Designing a minibinder for a Streptomyces SsgA family regulator

A tryptophan on one of the target's helices offers a broad aromatic ring for packing, plus a ring NH that can donate a hydrogen bond. The target is an SsgA family sporulation and cell division regulator from an unclassified Streptomyces, and the binder has 64 residues.

Target sequence: MTTVRAQTQLELLDDGHPRPRPVPTTFTYRSDDPYAVRVTFGERVGTQVEWTFARELLIEGLRRSSGTGDVTVHRAEAPPGQEGPTSVRITLSSPQGRAILAMRPIDLEIFLEQTRAVVVYGSEHLHMRIPWERLTEELWWHPNPHR

Starting binder: MSIYKLLEKLLDYYFSGYDEDVFDELFERVLEKHGYSEDSFESIDDLEEFIDKFYREAIYYYPR

The predicted pose of the binder on its target:
């Protein structure tokens, strides 16, 4: 099992607020959970917010709008009448609200390249690790006073 | 243990956090999309293949 971790800062694009707020962000990818990426927002353990979603959403989001639910990803250009670099925007929706996080495309590309070096796109099924020992132990009924 | 008992344990392990209606819809979608039937589940390899497809669909459409 190999872990890829990238620490960066995303910009929280706040409705009605003129300045984006920087948010320390960690992207984590594990080769034994090959379809998923963990994204952790914030500096402190215990106050961090964590999301888990498909790596595929990020891969697609570099090219075109991806996602139809609580996580969507797309490239965004500078607003009309303004000059500026493109960004990748990740929209997160929950019962508590909606957040839009922006990052540089190059930062996402670097992270995804690192994950691809560990698990090639389309080979994820070869890296899935089902905990059969644990599951089969539970399925084999044993007379055990501690159950 | 039957192969279907193992399948039940796998589904519970990976997907017990889903609302029942969401799970049922996702399960039926995966069965139809990938052509699964009662005869599809004969071995551990069949279960692994199915769970792989199910998990990929679930993590994509219902992030957690």
């Amino acid at each position: 099992m190999t872990t890829v971790r990238a620490q960066t800062q995303l910009e929280l694009l706040d409705d009605g607020h003129p300045r984006p707020r920087p948010v320390p962000t960690t992207f984590t990818y594990r080769s034994d959970d090959p379809y998923a990426v963990r994204v952790t927002f914030g500096e402190r353990v215990g106050t961090q917010v964590e999301w888990t979603f498909a790596r595929e959403l990020l891969i697609e989001g570099l090219r075109r709008s991806s996602g139809t639910g609580d996580v969507t990803v797309h490239r965004a250009e500078a607003p009309p009448g303004q000059e500026g670099p493109t960004s990748v925007r990740i929209t997160l929706s929950s019962p508590q609200g909606r957040a839009i996080l922006a990052m540089r495309p190059i930062d996402l590309e670097i992270f995804l390249e690192q994950t691809r070096a560990v698990v090639v796109y389309g080979s994820e099924h070869l890296h899935m690790r089902i905990p059969w020992e644990r599951l089969t132990e539970e399925l084999w009924w044993h007379p055990n006073p501690h159950r | 243990m039957s192969i279907y008992k193992l399948l039940e344990k796998l589904l519970d392990y990976y997907f017990s956090g889903y609302d029942e209606d969401v799970f049922d819809e996702l399960f039926e979608r995966v069965l139809e999309k990938h052509g699964y039937s009662e005869d599809s589940f004969e071995s551990i390899d069949d279960l692994e293949e199915f769970i792989d497809k199910f998990y990929r669909e679930a993590i994509y459409y219902y992030p957690r």

The tryptophan is target W132. Binder helices 1 and 3 meet around it, and helix 3 continues past target Y35 toward the strand at T52, F53 and A54. All structures and outcomes here are computed, not measured, with each effect judged by comparing predicted interfaces. Each candidate mutates the reference, the best design so far, and is compared with it.

Candidate 1. L6→M, in helix 1, leaves predicted binding about the same. The leucine only grazes target T136, whereas methionine lies against target W132. This hydrophobic contact brings no clear advantage, and L6 stays.

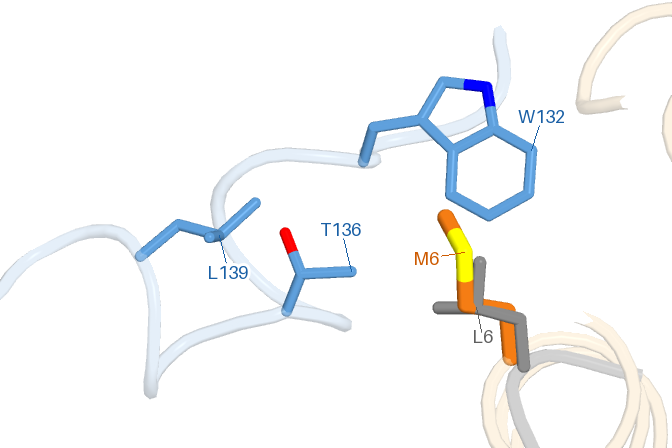
L6→M near target W132, T136 and L139, with the old side chain gray, the new one orange and target residues blue. In every panel, a dashed line is a polar contact in that particular model; some don't hold up in repeat predictions, and the text doesn't count them.

Candidate 2. R64→K, at the binder's C-terminus, ranks level with the reference. Both residues hydrogen-bond to target T52 backbone to backbone, which probably explains why exchanging one basic side chain for another matters little. R64 stays.

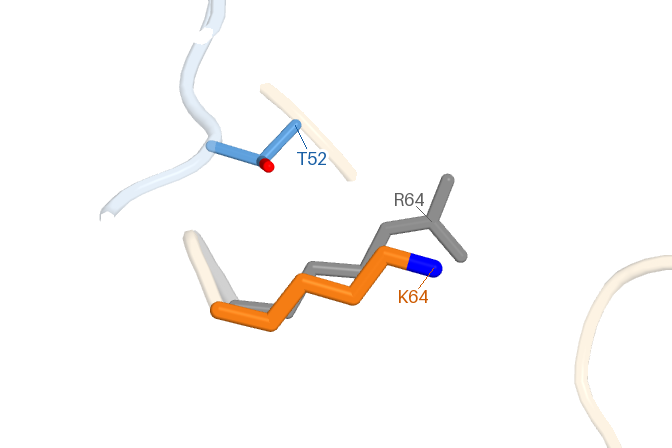
R64→K beside target T52.

Candidate 3. Y14→Q in helix 1 and R56→V in helix 3 are together predicted to weaken binding greatly. Position 14 trades aromatic packing on target I130 for a hydrogen bond to the target's R129 backbone. Valine still touches target Y35 but cannot keep arginine's salt bridge to target E56. Either loss could be responsible.

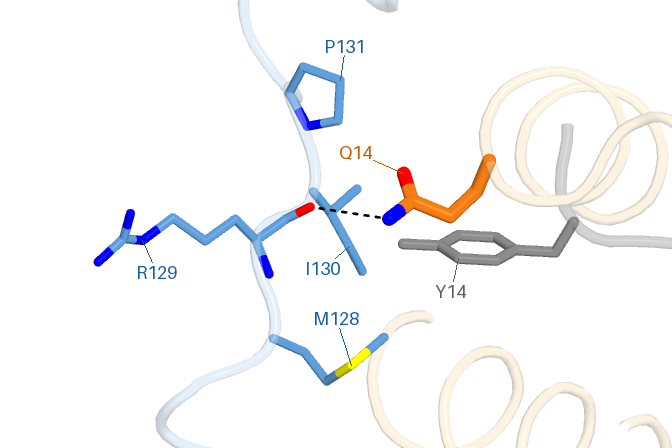
Y14→Q with target M128, R129, I130 and P131.

Candidate 4. E48→L, in helix 3, ranks worse. Glutamate packs against target I130 and W132 and hydrogen-bonds to the tryptophan, while leucine retains only the I130 contact. Even beside hydrophobic residues, a side chain with a polar tip can apparently be the better fit.

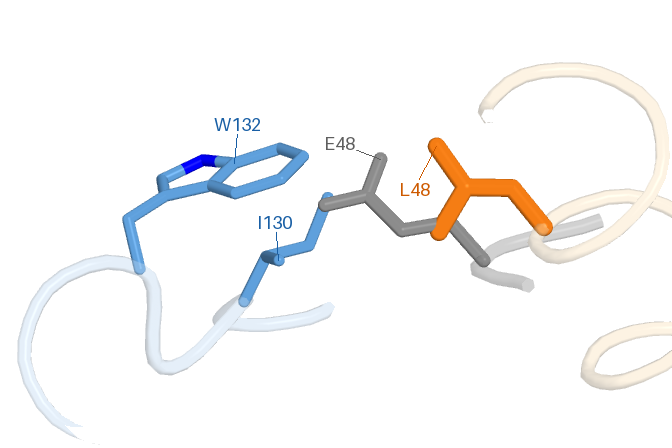
E48→L beside target I130 and W132.

Candidate 5. With L6→F and I59→M, the binder is expected to be much weaker. Phenylalanine reaches target L139 and W141. Near the end of helix 3, methionine keeps isoleucine's contacts with target A36 and A54 and adds a backbone hydrogen bond to A54, but gives up T52 and F53. Poorer coverage of the strand may contribute, though neither mutation is isolated.

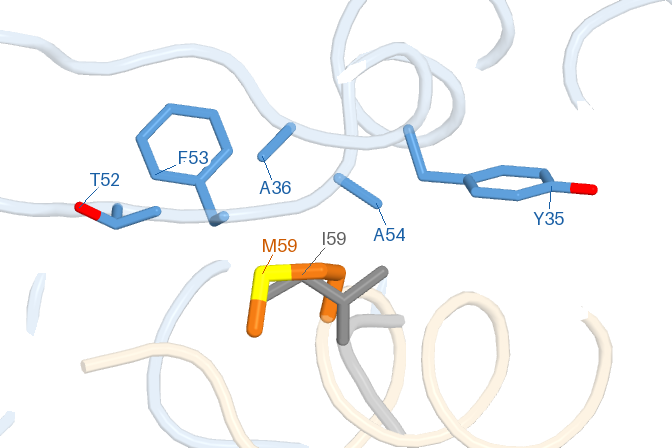
I59→M with target Y35, A36, T52, F53 and A54.

Candidate 6. The calculation disfavors D52→H with Y60→N, both in helix 3. Histidine preserves aspartate's hydrogen bond to target Y35 and adds contact with target M128. The smaller asparagine bonds to the backbone at target A54 and D70, but loses tyrosine's packing on target A54, E56 and E60 and its hydrogen bond to E60. The new bonds may not repay the loss of a broad ring.

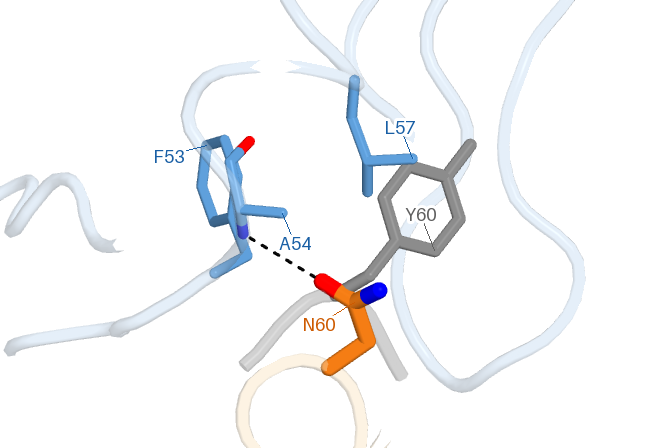
Y60→N near target F53, A54 and L57, with the old binder laid onto the new pose.

Candidate 7. L10→I in helix 1, combined with E48→F, ranks far worse. Isoleucine touches the same target residues as leucine: I130, W132 and L135. Phenylalanine keeps glutamate's packing partners but cannot accept the hydrogen bond from target W132. That echoes candidate 4, although the branching change at position 10 may also cost something.

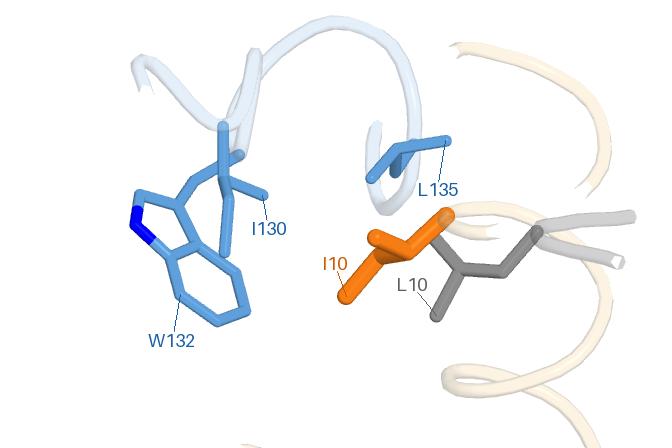
L10→I among target I130, W132 and L135.

Candidate 8. I59→L is predicted to strengthen binding. Leucine retains contact with target A36, T52, F53 and A54, adds Y35, and makes a backbone hydrogen bond with A54. Methionine makes that bond too, so the benefit plausibly lies in how leucine, branching farther from the backbone than isoleucine, fits this surface. This design becomes the reference.

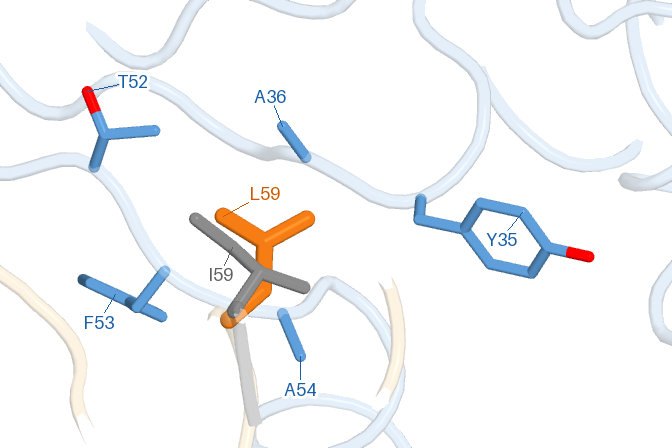
I59→L against target Y35, A36, T52, F53 and A54.

Candidate 9. L6→E is predicted to diminish binding. In the current reference, L6 rests on target W132; glutamate instead touches target L139. A charge probably suits this nonpolar patch less well than leucine or methionine does.

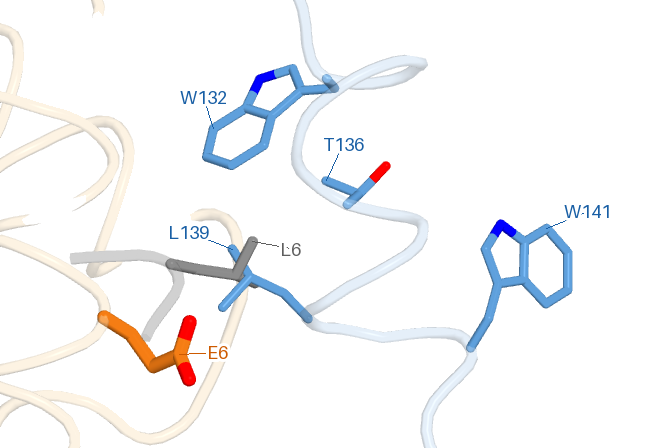
L6→E near target W132, T136, L139 and W141.

Candidate 10. E48→D is disfavored by the calculation. Aspartate keeps the charge and still touches target W132, but loses both the hydrogen bond to it and the packing on target I130. Being one carbon shorter, it seems to lack the reach.

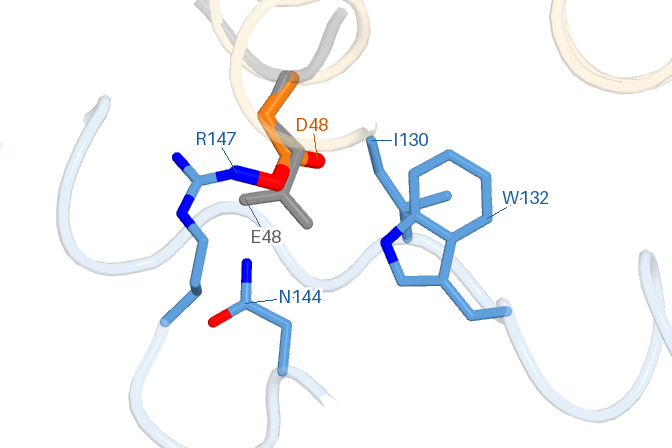
E48→D with target I130, W132, N144 and R147.

Candidate 11. I44→L, early in helix 3, together with D52→H gives what is expected to be a weaker binder. Either side chain at 44 packs on target W132, and histidine again keeps the bond to target Y35 while reaching M128. Elsewhere, binder L6 loses its contact with target W132 and binder E48 its hydrogen bond to that ring. Histidine has now appeared in two disfavored pairs, but never alone.

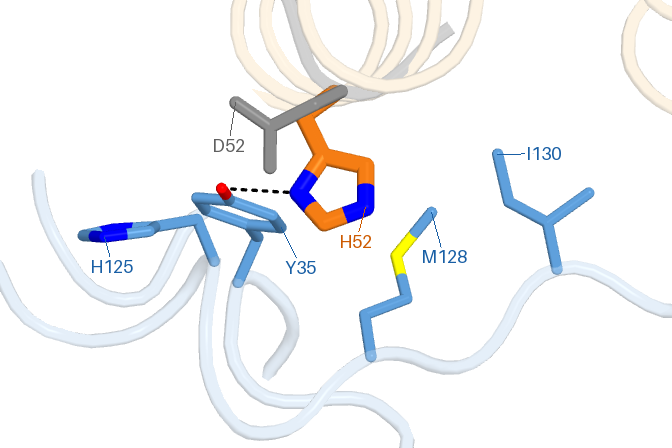
D52→H with target Y35, H125, M128 and I130.

Candidate 12. L47→A with R56→K, both in helix 3, ranks worse. Alanine still touches target W132, though with less surface to offer than leucine. Lysine stays against target Y35 but, despite its charge, misses arginine's salt bridge to target E56. The two possible costs cannot be separated.

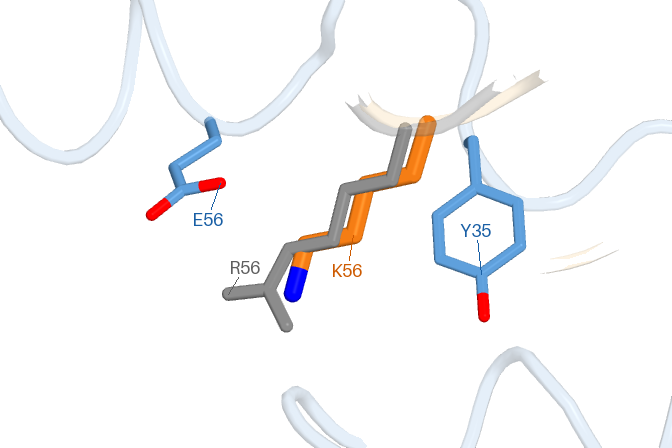
R56→K beside target Y35 and E56.

Candidate 13. K9→R in helix 1, paired with I44→L, is predicted to boost binding. Lysine only packs on target L139. Arginine lies against target L135 and E138, hydrogen-bonds to the L135 backbone and forms a salt bridge with E138, making good use of its forked, positive tip. Position 44 stays on target W132. The contacts point toward arginine, but it is never tested alone. Both mutations enter the reference.

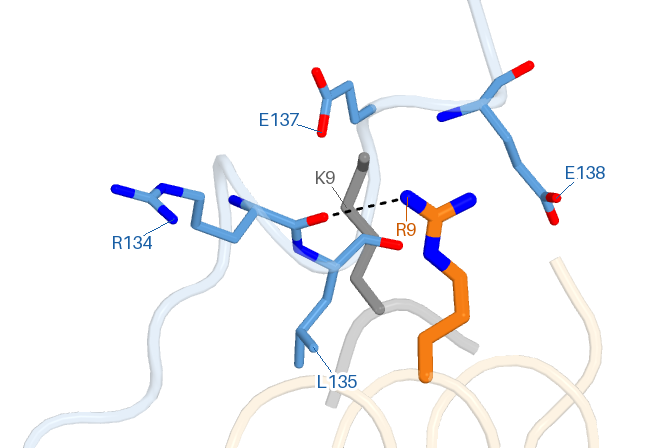
K9→R near target R134, L135, E137 and E138, with the old binder laid onto the new pose.

Candidate 14. D52→N with L59→Y is strongly disfavored by the calculation. Asparagine keeps the hydrogen bond to target Y35 and adds contact with target H125, while tyrosine retains all of leucine's partners. These contacts do not explain the drop.

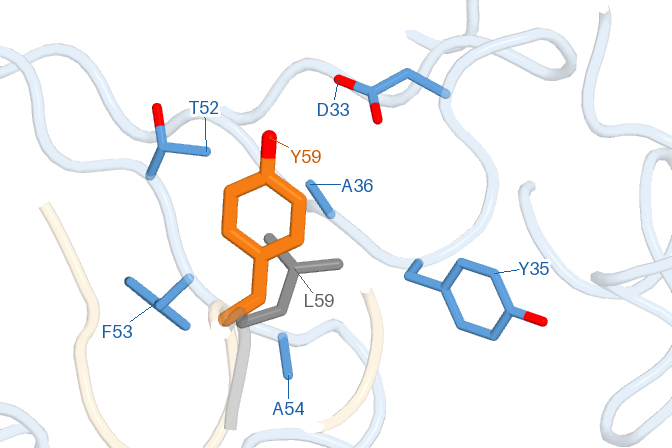
L59→Y in candidate 14, with target D33, Y35, A36, T52, F53 and A54.

Candidate 15. L59→Y alone ranks far worse, so it could account for the previous result by itself. Here tyrosine gains a hydrogen bond to target D33 but leaves target F53, and binder R9 loses its contacts with target L135. The ring may be too bulky for a site that suits leucine.

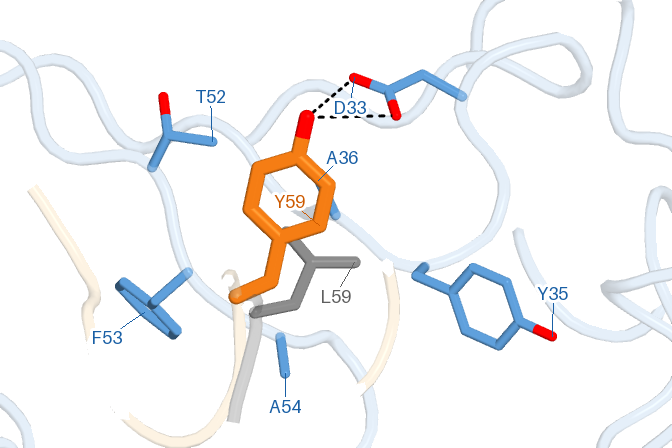
L59→Y in candidate 15, with target D33, Y35, A36, T52, F53 and A54.

Candidate 16. L6→F and D52→N are together predicted to weaken binding sharply. Phenylalanine gives up leucine's packing on target W132 and L135 and merely brushes L139. Asparagine still bonds to target Y35 and adds H125 and M128. The binder shifts on the target, and its R9 again leaves target L135. Bulk at position 6 is a plausible cause, but both mutations remain suspects.

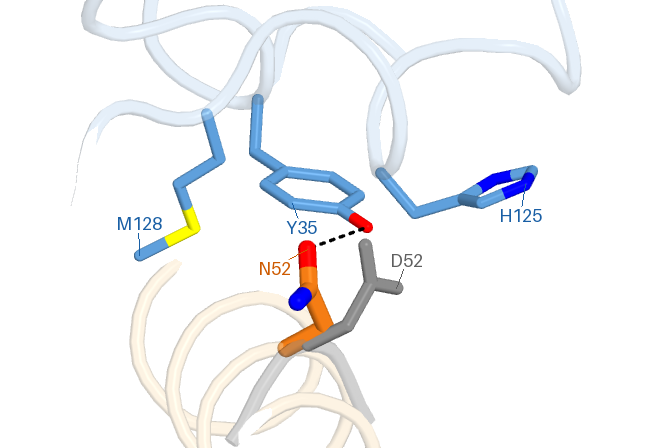
D52→N beside target Y35, H125 and M128.

The best design overall is candidate 13, carrying K9→R, I44→L and I59→L. It ranks far better than the start, and its interface is predicted with confidence.

Final binder: MSIYKLLERLLDYYFSGYDEDVFDELFERVLEKHGYSEDSFESLDDLEEFIDKFYREALYYYPR

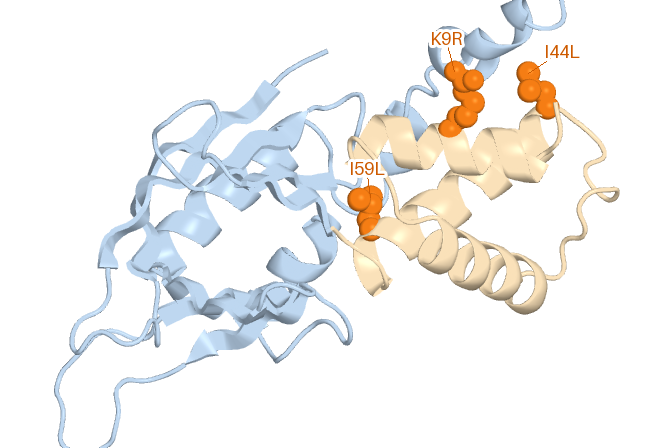
The final complex, with the target pale blue, the binder pale orange and side chains that differ from the start as orange spheres.

For this target, the predictions favor a binder that covers two patches. Around target I130, W132 and L135, they favor aliphatic side chains at binder positions 6, 10, 44, 47 and 51, with glutamate at 48 and, probably, arginine at 9 to meet target E138. Over target Y35, A36 and the strand from T52 to A54, they favor leucine at 59.

The best design also keeps binder Y14 beside target M128 and P131, and hydrogen bonds from binder D52, Y55 and Y60 to target Y35, D33 and E60, respectively. Binder R64 holds the strand through its backbone, and lysine serves about equally well. Binder E48 and R56 make only packing contacts in the final model, so their earlier polar bonds may not be essential.

The clearest things to avoid are tyrosine at binder position 59, glutamate at 6, and leucine or aspartate at 48. Phenylalanine at 6 and replacements at 52 or 56 also call for caution, though they are disfavored only in combination with other mutations.